# Side-chain substitutions in a minibinder for an oyster protein

The target was a lipocalin/cytosolic fatty-acid binding domain-containing protein from Ostreidae.

Target sequence: FLMTRTANLNNIKLTRFGVLQIMDEIKNKFVGKWKLDRSERFEDFLRECGVNFFVRKMAGMASPVSEISVKEDDKVHISMVTSFMTQEDCFKLGEEFEKDMRGNKMVGKPSVVDGKIIIEYTPTDPSIKPQKVTREVINGELVQTMEIGDVTCKRFMKRMDSEV

Starting minibinder sequence: SNKELVEAFRRLLEKIKGNPAFRNHVKLGHDFIRAIEGAKSLAELISAMEALVLILRWIAKGLEERGNYELAREYFELAEKFKRRVEELKRQ

In silico complex, binder last:
């Protein structure tokens, strides 16, 4: 229990203590390189995103590497890299960020809840569907749950050997 | 022409079909060729050709990493020809 009399009167200290704990959790659980092992409903997710048939087939064949790292000033950097495509998010906890998704401007809202990194993406164009991505480490695997419309996709990634 | 570009791609796929590193790429390449030849609309044709640019570059990079620079160059050059053809089709 970390209950102190100063918590209510000094929210800055509680906020910094909470941020440090969350950053330590991210460093311990998530930081590193992760190789895609398997997916569930990834092509359905891409179709709901408006990705054309042929790119969906290429994406389904790829085995990307995701790297999660912590940068200066408590920024989190998450990348997903294949030979033909790179996706990146860089954000500070509690701060919205902008991202381009296939020519569509999105506002990302990051949070950490119960050991999960959650990013909600809201398009500026109302005709584009919002998305939600949740990352958690379960039994040594990084599980990336991606939601758009009524489609829920899961991608399961294994930590890479550091010597590679 | 589209036909000439597709035949060039077939020839390049033949050159790598026995290499297990590219087995799935070759299968997908033939799927893209069938999609181009069977396209029922300009939009379908453009979509198939855009994807084909990506698979050509993917194969080229893999060849380059394996030291086959001459064949990699052939794949990159064909990718650029398809890209230019796609841009031409989009202006119609």
């Amino acid at each position: 229990f970390l209950m102190t009399r100063t918590a209510n009167l000094n929210n800055i200290k509680l906020t910094r203590f909470g941020v440090l704990q969350i950053m330590d959790e991210i460093k311990n659980k998530f930081v590193g390189k992760w190789k895609l092992d398997r997916s569930e409903r990834f092509e359905d997710f891409l179709r709901e995103c408006g990705v054309n048939f042929f790119v969906r087939k290429m994406a389904g064949m790829a085995s990307p590497v995701s790297e999660i790292s912590v940068k200066e000033d408590d920024k989190v950097h998450i990348s997903m890299v294949t030979s033909f495509m790179t996706q990146e998010d860089c954000f500070k906890l509690g701060e919205e960020f902008e991202k381009d998704m296939r020519g569509n401007k999105m506002v990302g809202k990051p949070s950490v809840v119960d050991g999960k990194i959650i990013i909600e993406y809201t398009p500026t164009d109302p005709s584009i569907k919002p998305q939600k991505v949740t990352r958690e480490v379960i039994n040594g695997e990084l599980v990336q749950t991606m939601e758009i419309g009524d489609v829920t996709c899961k991608r399961f990634m294994k930590r890479m050997d550091s010597e590679v | 022409s589209n036909k000439e570009l597709v035949e060039a791609f077939r020839r390049l796929l033949e050159k790598i079909k026995g290499n297990p590193a590219f087995r799935n790429h070759v299968k997908l390449g033939h799927d893209f060729i069938r999609a181009i030849e069977g396209a029922k609309s300009l939009a379908e044709l453009i979509s198939a050709m855009e994807a084909l640019v990506l698979i050509l570059r993917w194969i080229a990079k893999g060849l380059e990493e394996r030291g086959n620079y001459e064949l990699a160059r052939e794949y990159f050059e064909l990718a650029e020809k398809f890209k230019r053809r796609v841009e031409e089709l989009k202006r119609q």

None of these binders was made or tested, so every structure and binding effect described here is a prediction.

## Helix 3 of the binder

The first trial made the substitution L54F in the binder's third helix, where the leucine lay against target M58. Computed binding went down, and the starting design remained the parent sequence. The variant could not be placed reliably on the target, though one possibility is that a rigid ring fitted poorly in the leucine's space.

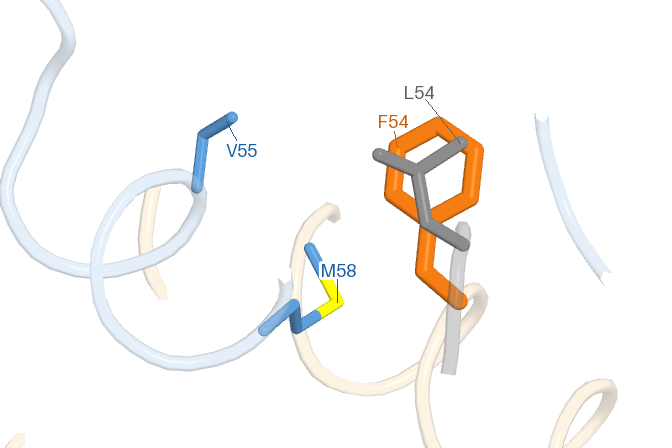
Binder L54F beside target V55 and M58, with the old side chain in gray, the new one in orange and target residues in blue. The close-ups each come from a single predicted structure, whose polar contacts are dashed; the text goes by what most predictions agree on, which may be fewer bonds.

Earlier in the same helix, S47E replaced a serine that only grazed N52, in a target loop. The predicted effect was positive, and S47E joined the parent sequence. The glutamate rested against target N52 and F54, suggesting that its extra length bridged a gap that serine could hardly span.

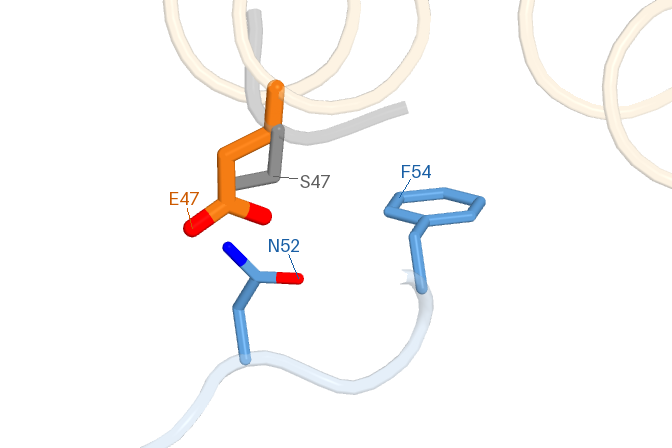
Binder S47E with target N52 and F54.

One helical turn along, A51I enlarged a binder alanine that touched target F54. This variant underperformed in silico by a wide margin and was set aside. No dependable model of the complex emerged. Isoleucine branches close to the backbone and may have been too bulky for the interface as this parent sequence formed it.

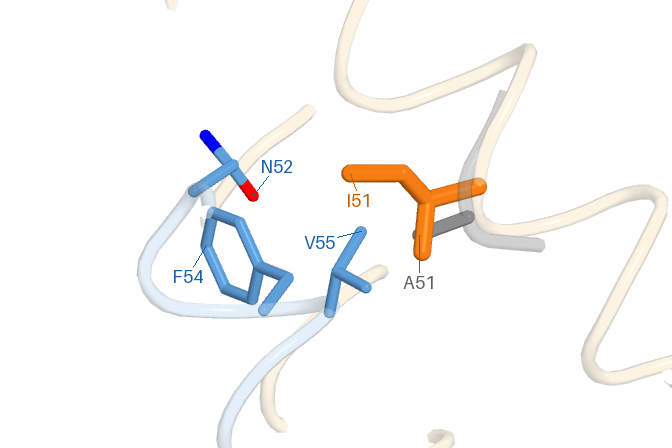
Binder A51I near target N52, F54 and V55.

The binder's W58 spanned target M58 and M61 along with the loop residues A62, S83 and F84. With the substitution W58M, computed binding fell steeply, so the tryptophan stayed. The variant's position on the target was uncertain. A slender methionine probably could not cover the surface that the broad indole ring had covered.

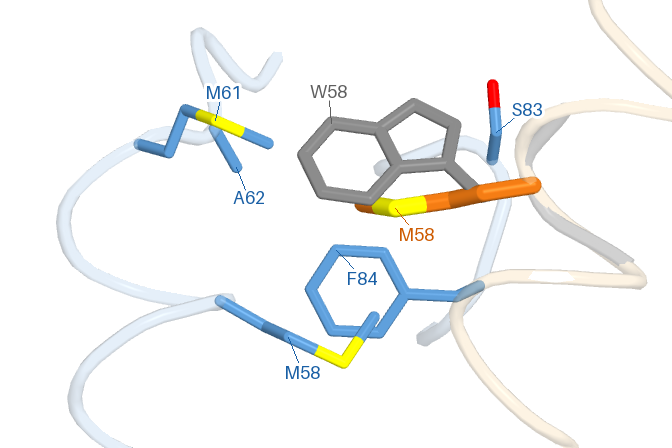
Binder W58M, overlaid on the parent sequence's pose, with target M58, M61, A62, S83 and F84.

## Both helices around target M58

In the binder's second helix, L28 contacted target K57, M58 and M61. Changing it to its isomer, L28I, was computed to be unfavorable. The isoleucine kept only the contact with M61. Because the two side chains are alike in size and hydrophobicity, the likely cause was shape, with the branch moved closer to the backbone.

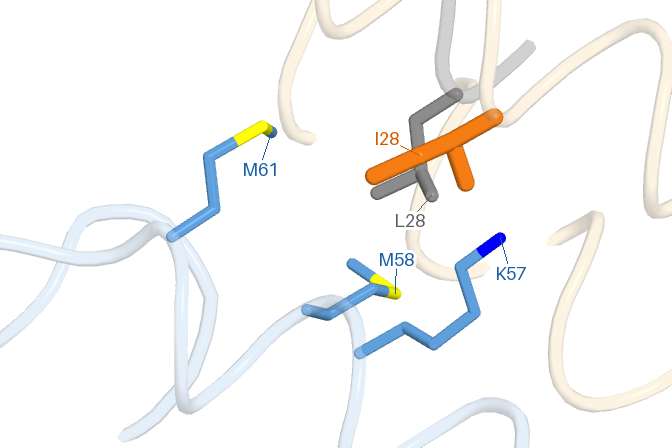
Binder L28I alongside target K57, M58 and M61.

The substitution I55V trimmed one carbon from a helix 3 residue that leaned on target M58. It was expected to reduce affinity and was not kept. Valine still reached M58, so no lost partner explained the result, although the smaller side chain may have filled the space less snugly.

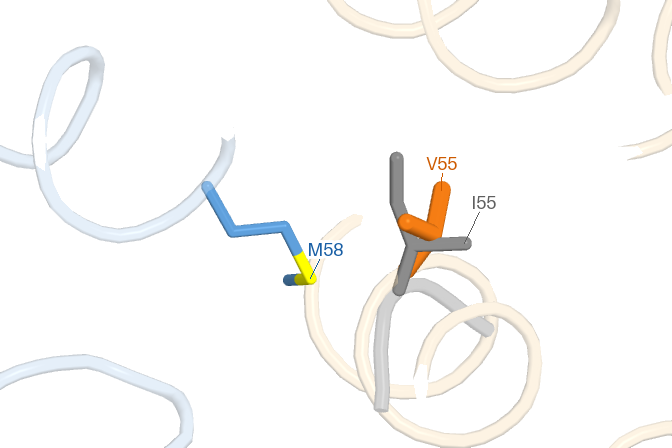
Binder I55V next to target M58.

Another trial at binder position 54, L54D, put an acidic residue in place of the leucine touching target M58. The predicted effect was strongly negative, and the model gave no trustworthy bound arrangement. Stripping water from a carboxylate to set it against a nonpolar surface is costly, which may explain why aspartate fared even worse than phenylalanine.

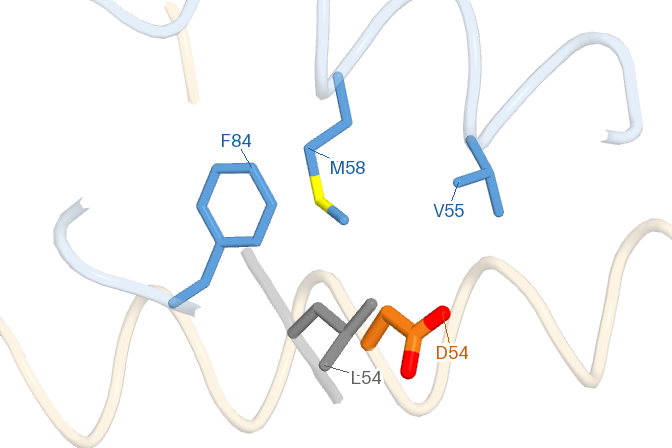
Binder L54D with target V55, M58 and F84.

Back on helix 2, L28F introduced an aromatic ring where leucine met target K57, M58 and M61. The variant underperformed the parent sequence in silico. Phenylalanine touched the same residues, so the contacts alone did not account for the difference. A flat ring may simply have matched their contours less well.

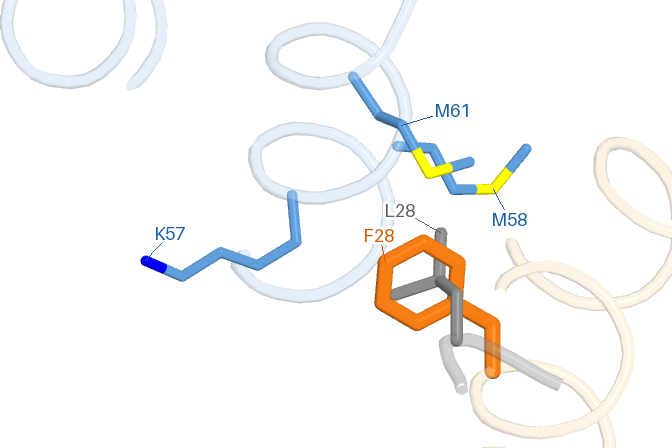
Binder L28F near target K57, M58 and M61.

The substitution F32Y added a hydroxyl to a helix 2 ring that sat against target F54 and M58. Computed binding dropped. The tyrosine stayed on F54 and hydrogen-bonded to its backbone, but left M58. Elsewhere, binder D31 met target F54, binder L54 met target V55, and binder A51 lost its packing against target F54. The hydrogen bond apparently did not repay the cost of burying a polar group and shifting the neighbors.

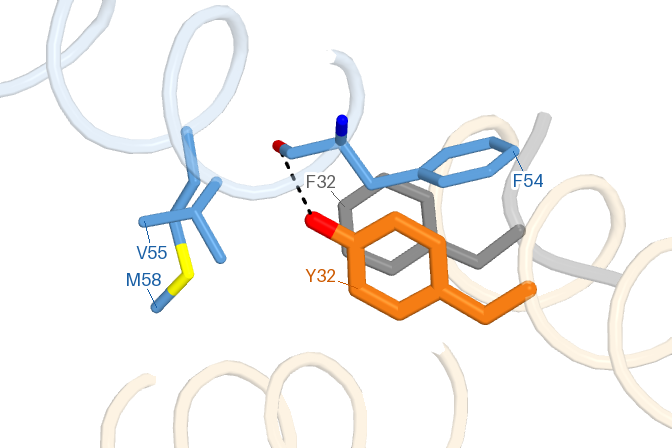
Binder F32Y with target F54, V55 and M58.

Tyrosine was also tried in L28Y, replacing the binder leucine next to target K57, M58 and M61. This was computed to be highly unfavorable, and the parent sequence still carried only S47E. The complex was too uncertain for contacts to be read. Plausibly, a hydroxyl in nonpolar surroundings compounded the awkward fit of a ring.

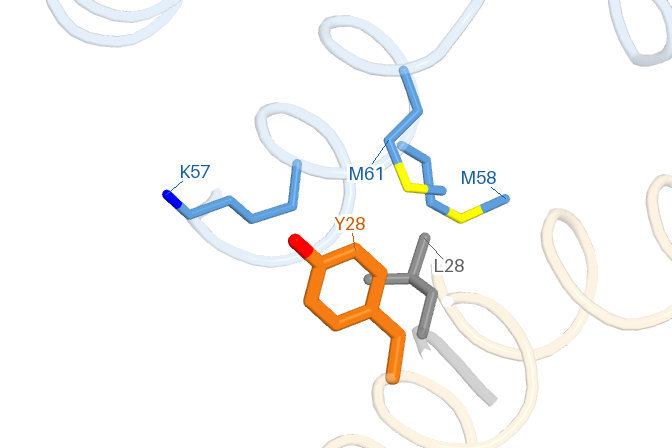
Binder L28Y beside target K57, M58 and M61.

On helix 3, I55F exchanged the isoleucine contacting target M58 for phenylalanine. Computed binding rose sharply, and I55F was carried forward with S47E. The ring also lay against M58, and methionine often pairs well with aromatic faces. Helix 2 contacts shifted too: binder L28 and D31 gained target F54, while binder N24 lost target M61 and binder F32 lost target M58. Binder A51 also loosened from target F54. The benefit may have come from fuller coverage of M58, from this resettling, or from both.

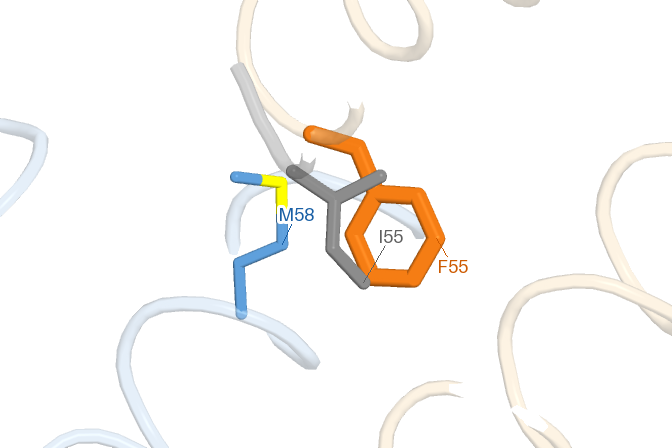
Binder I55F next to target M58.

## The rim of the interface

Farther along helix 3, E65K reversed the charge of a glutamate that only brushed target S83. Computed binding was essentially unchanged, and the parent sequence kept E65. The lysine found no lasting partner on the target, suggesting that this position was too peripheral for its charge to matter much.

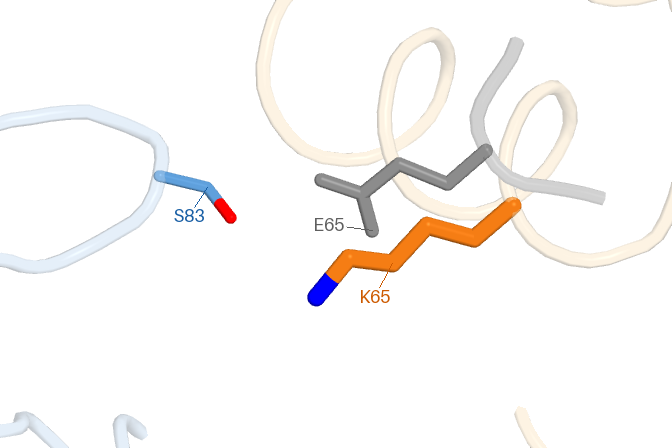
Binder E65K near target S83.

The substitution D31Y altered the helix 2 aspartate that now touched target F54. Its predicted effect was about neutral, so it was not adopted. The tyrosine lay against target F53 instead, and trading one aromatic neighbor for another may have left little net change.

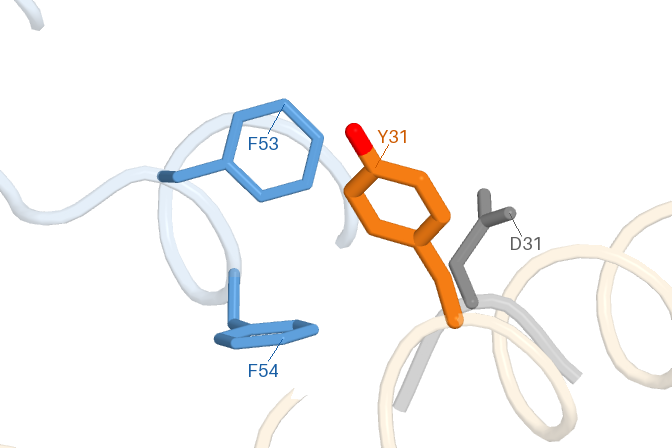
Binder D31Y with target F53 and F54.

## The patch around target F54

Binder L28 contacted target F54 and K57 in the current parent sequence, and the next trial made the substitution L28P. It was expected to reduce affinity greatly and was discarded. No credible binding geometry was found. Proline lacks the backbone hydrogen that helical hydrogen bonding needs, so it probably distorted helix 2 as well as removing the leucine's contacts.

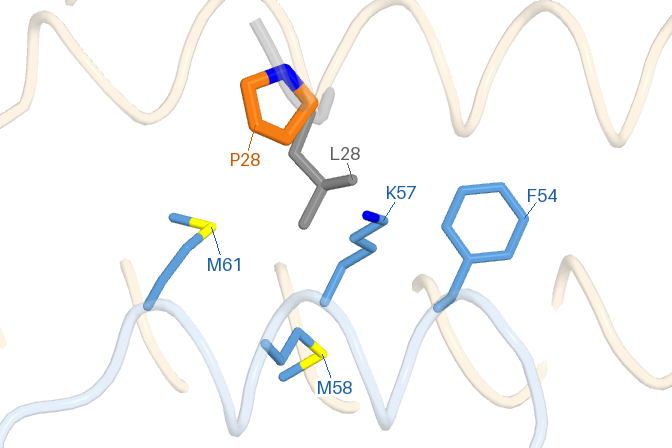
Binder L28P, overlaid on the parent sequence's pose, with target F54, K57, M58 and M61.

The substitution A51I was then tried again, with the binder alanine now only skimming target N52, F54, V55 and M58. The variant outperformed the parent sequence in silico and replaced it. Isoleucine nestled against N52, F54 and V55. Binder N24 regained target M61, while binder E47 gave up its packing against target N52 but was hydrogen-bonded to it. Only I55F distinguished this background from the one in which A51I had fared so poorly, suggesting that binder F55 had reseated the interface and opened room for a larger side chain.

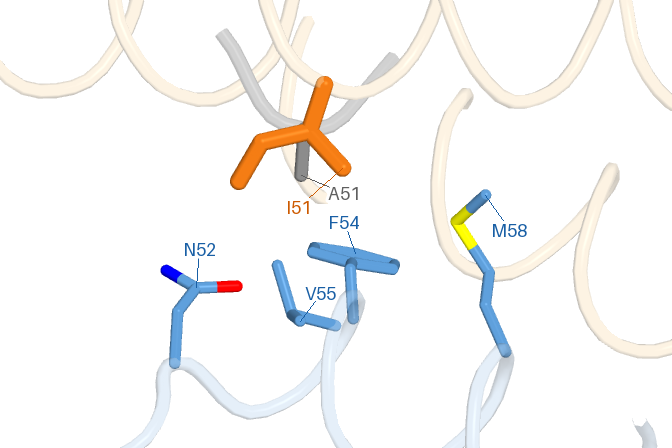
Binder A51I among target N52, F54, V55 and M58.

On helix 2, F32L swapped the ring that touched target F54 for a smaller aliphatic group. The predicted effect was negative, so phenylalanine was retained. Leucine still contacted F54, while binder K61 picked up target S83 and binder W58 lost target A62. Ring-to-ring contact may have suited this spot better, although the distant changes could also have contributed.

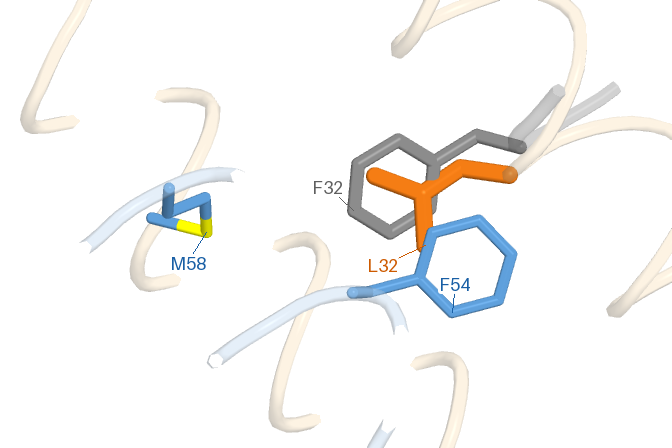
Binder F32L with target F54 and M58.

## The interface as a whole

The best design of the series combined S47E, A51I and I55F, and it far outperformed the starting design in silico, with a confidently modelled interface.

Final sequence: SNKELVEAFRRLLEKIKGNPAFRNHVKLGHDFIRAIEGAKSLAELIEAMEILVLFLRWIAKGLEERGNYELAREYFELAEKFKRRVEELKRQ

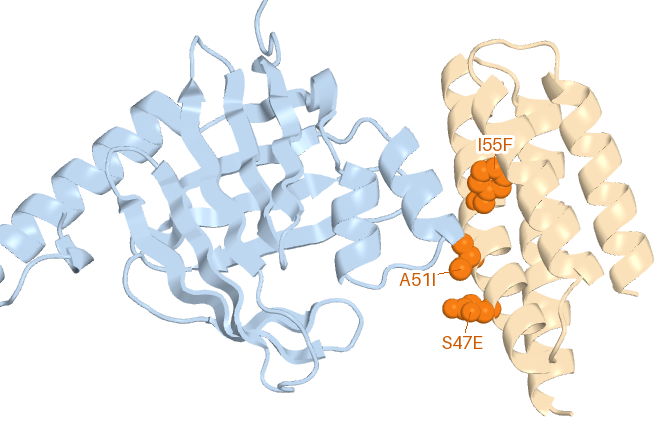
The whole final complex, with the target in pale blue, the binder in pale orange and the side chains that differ from the start as orange spheres.

The predictions favored a binder that covered the target's hydrophobic helical surface, especially F54, M58 and M61, with closely fitted nonpolar side chains. On binder helix 3, that meant tryptophan at 58 to reach from the target methionines to loop residue F84, phenylalanine at 55 against target M58, and leucine at 54. Isoleucine at 51 was favored only once F55 was present, and a long polar glutamate at 47 suited target N52.

On binder helix 2, the predictions favored leucine at 28 against target F54 and K57, and phenylalanine at 32 against target F54. Binder N24 and H25 touched target M61 and binder A35 touched target F54, but these were never varied. Binder positions 31 and 65 each tolerated the one alternative tried.

The computed results argued against smaller side chains at binder positions 32, 55 and 58, tyrosine at 32, a ring or a negative charge at 54, and isoleucine, aromatic rings or proline at 28. They also favored judging size in context, since the same substitution at position 51 went from strongly unfavorable to favorable after a single neighbor changed.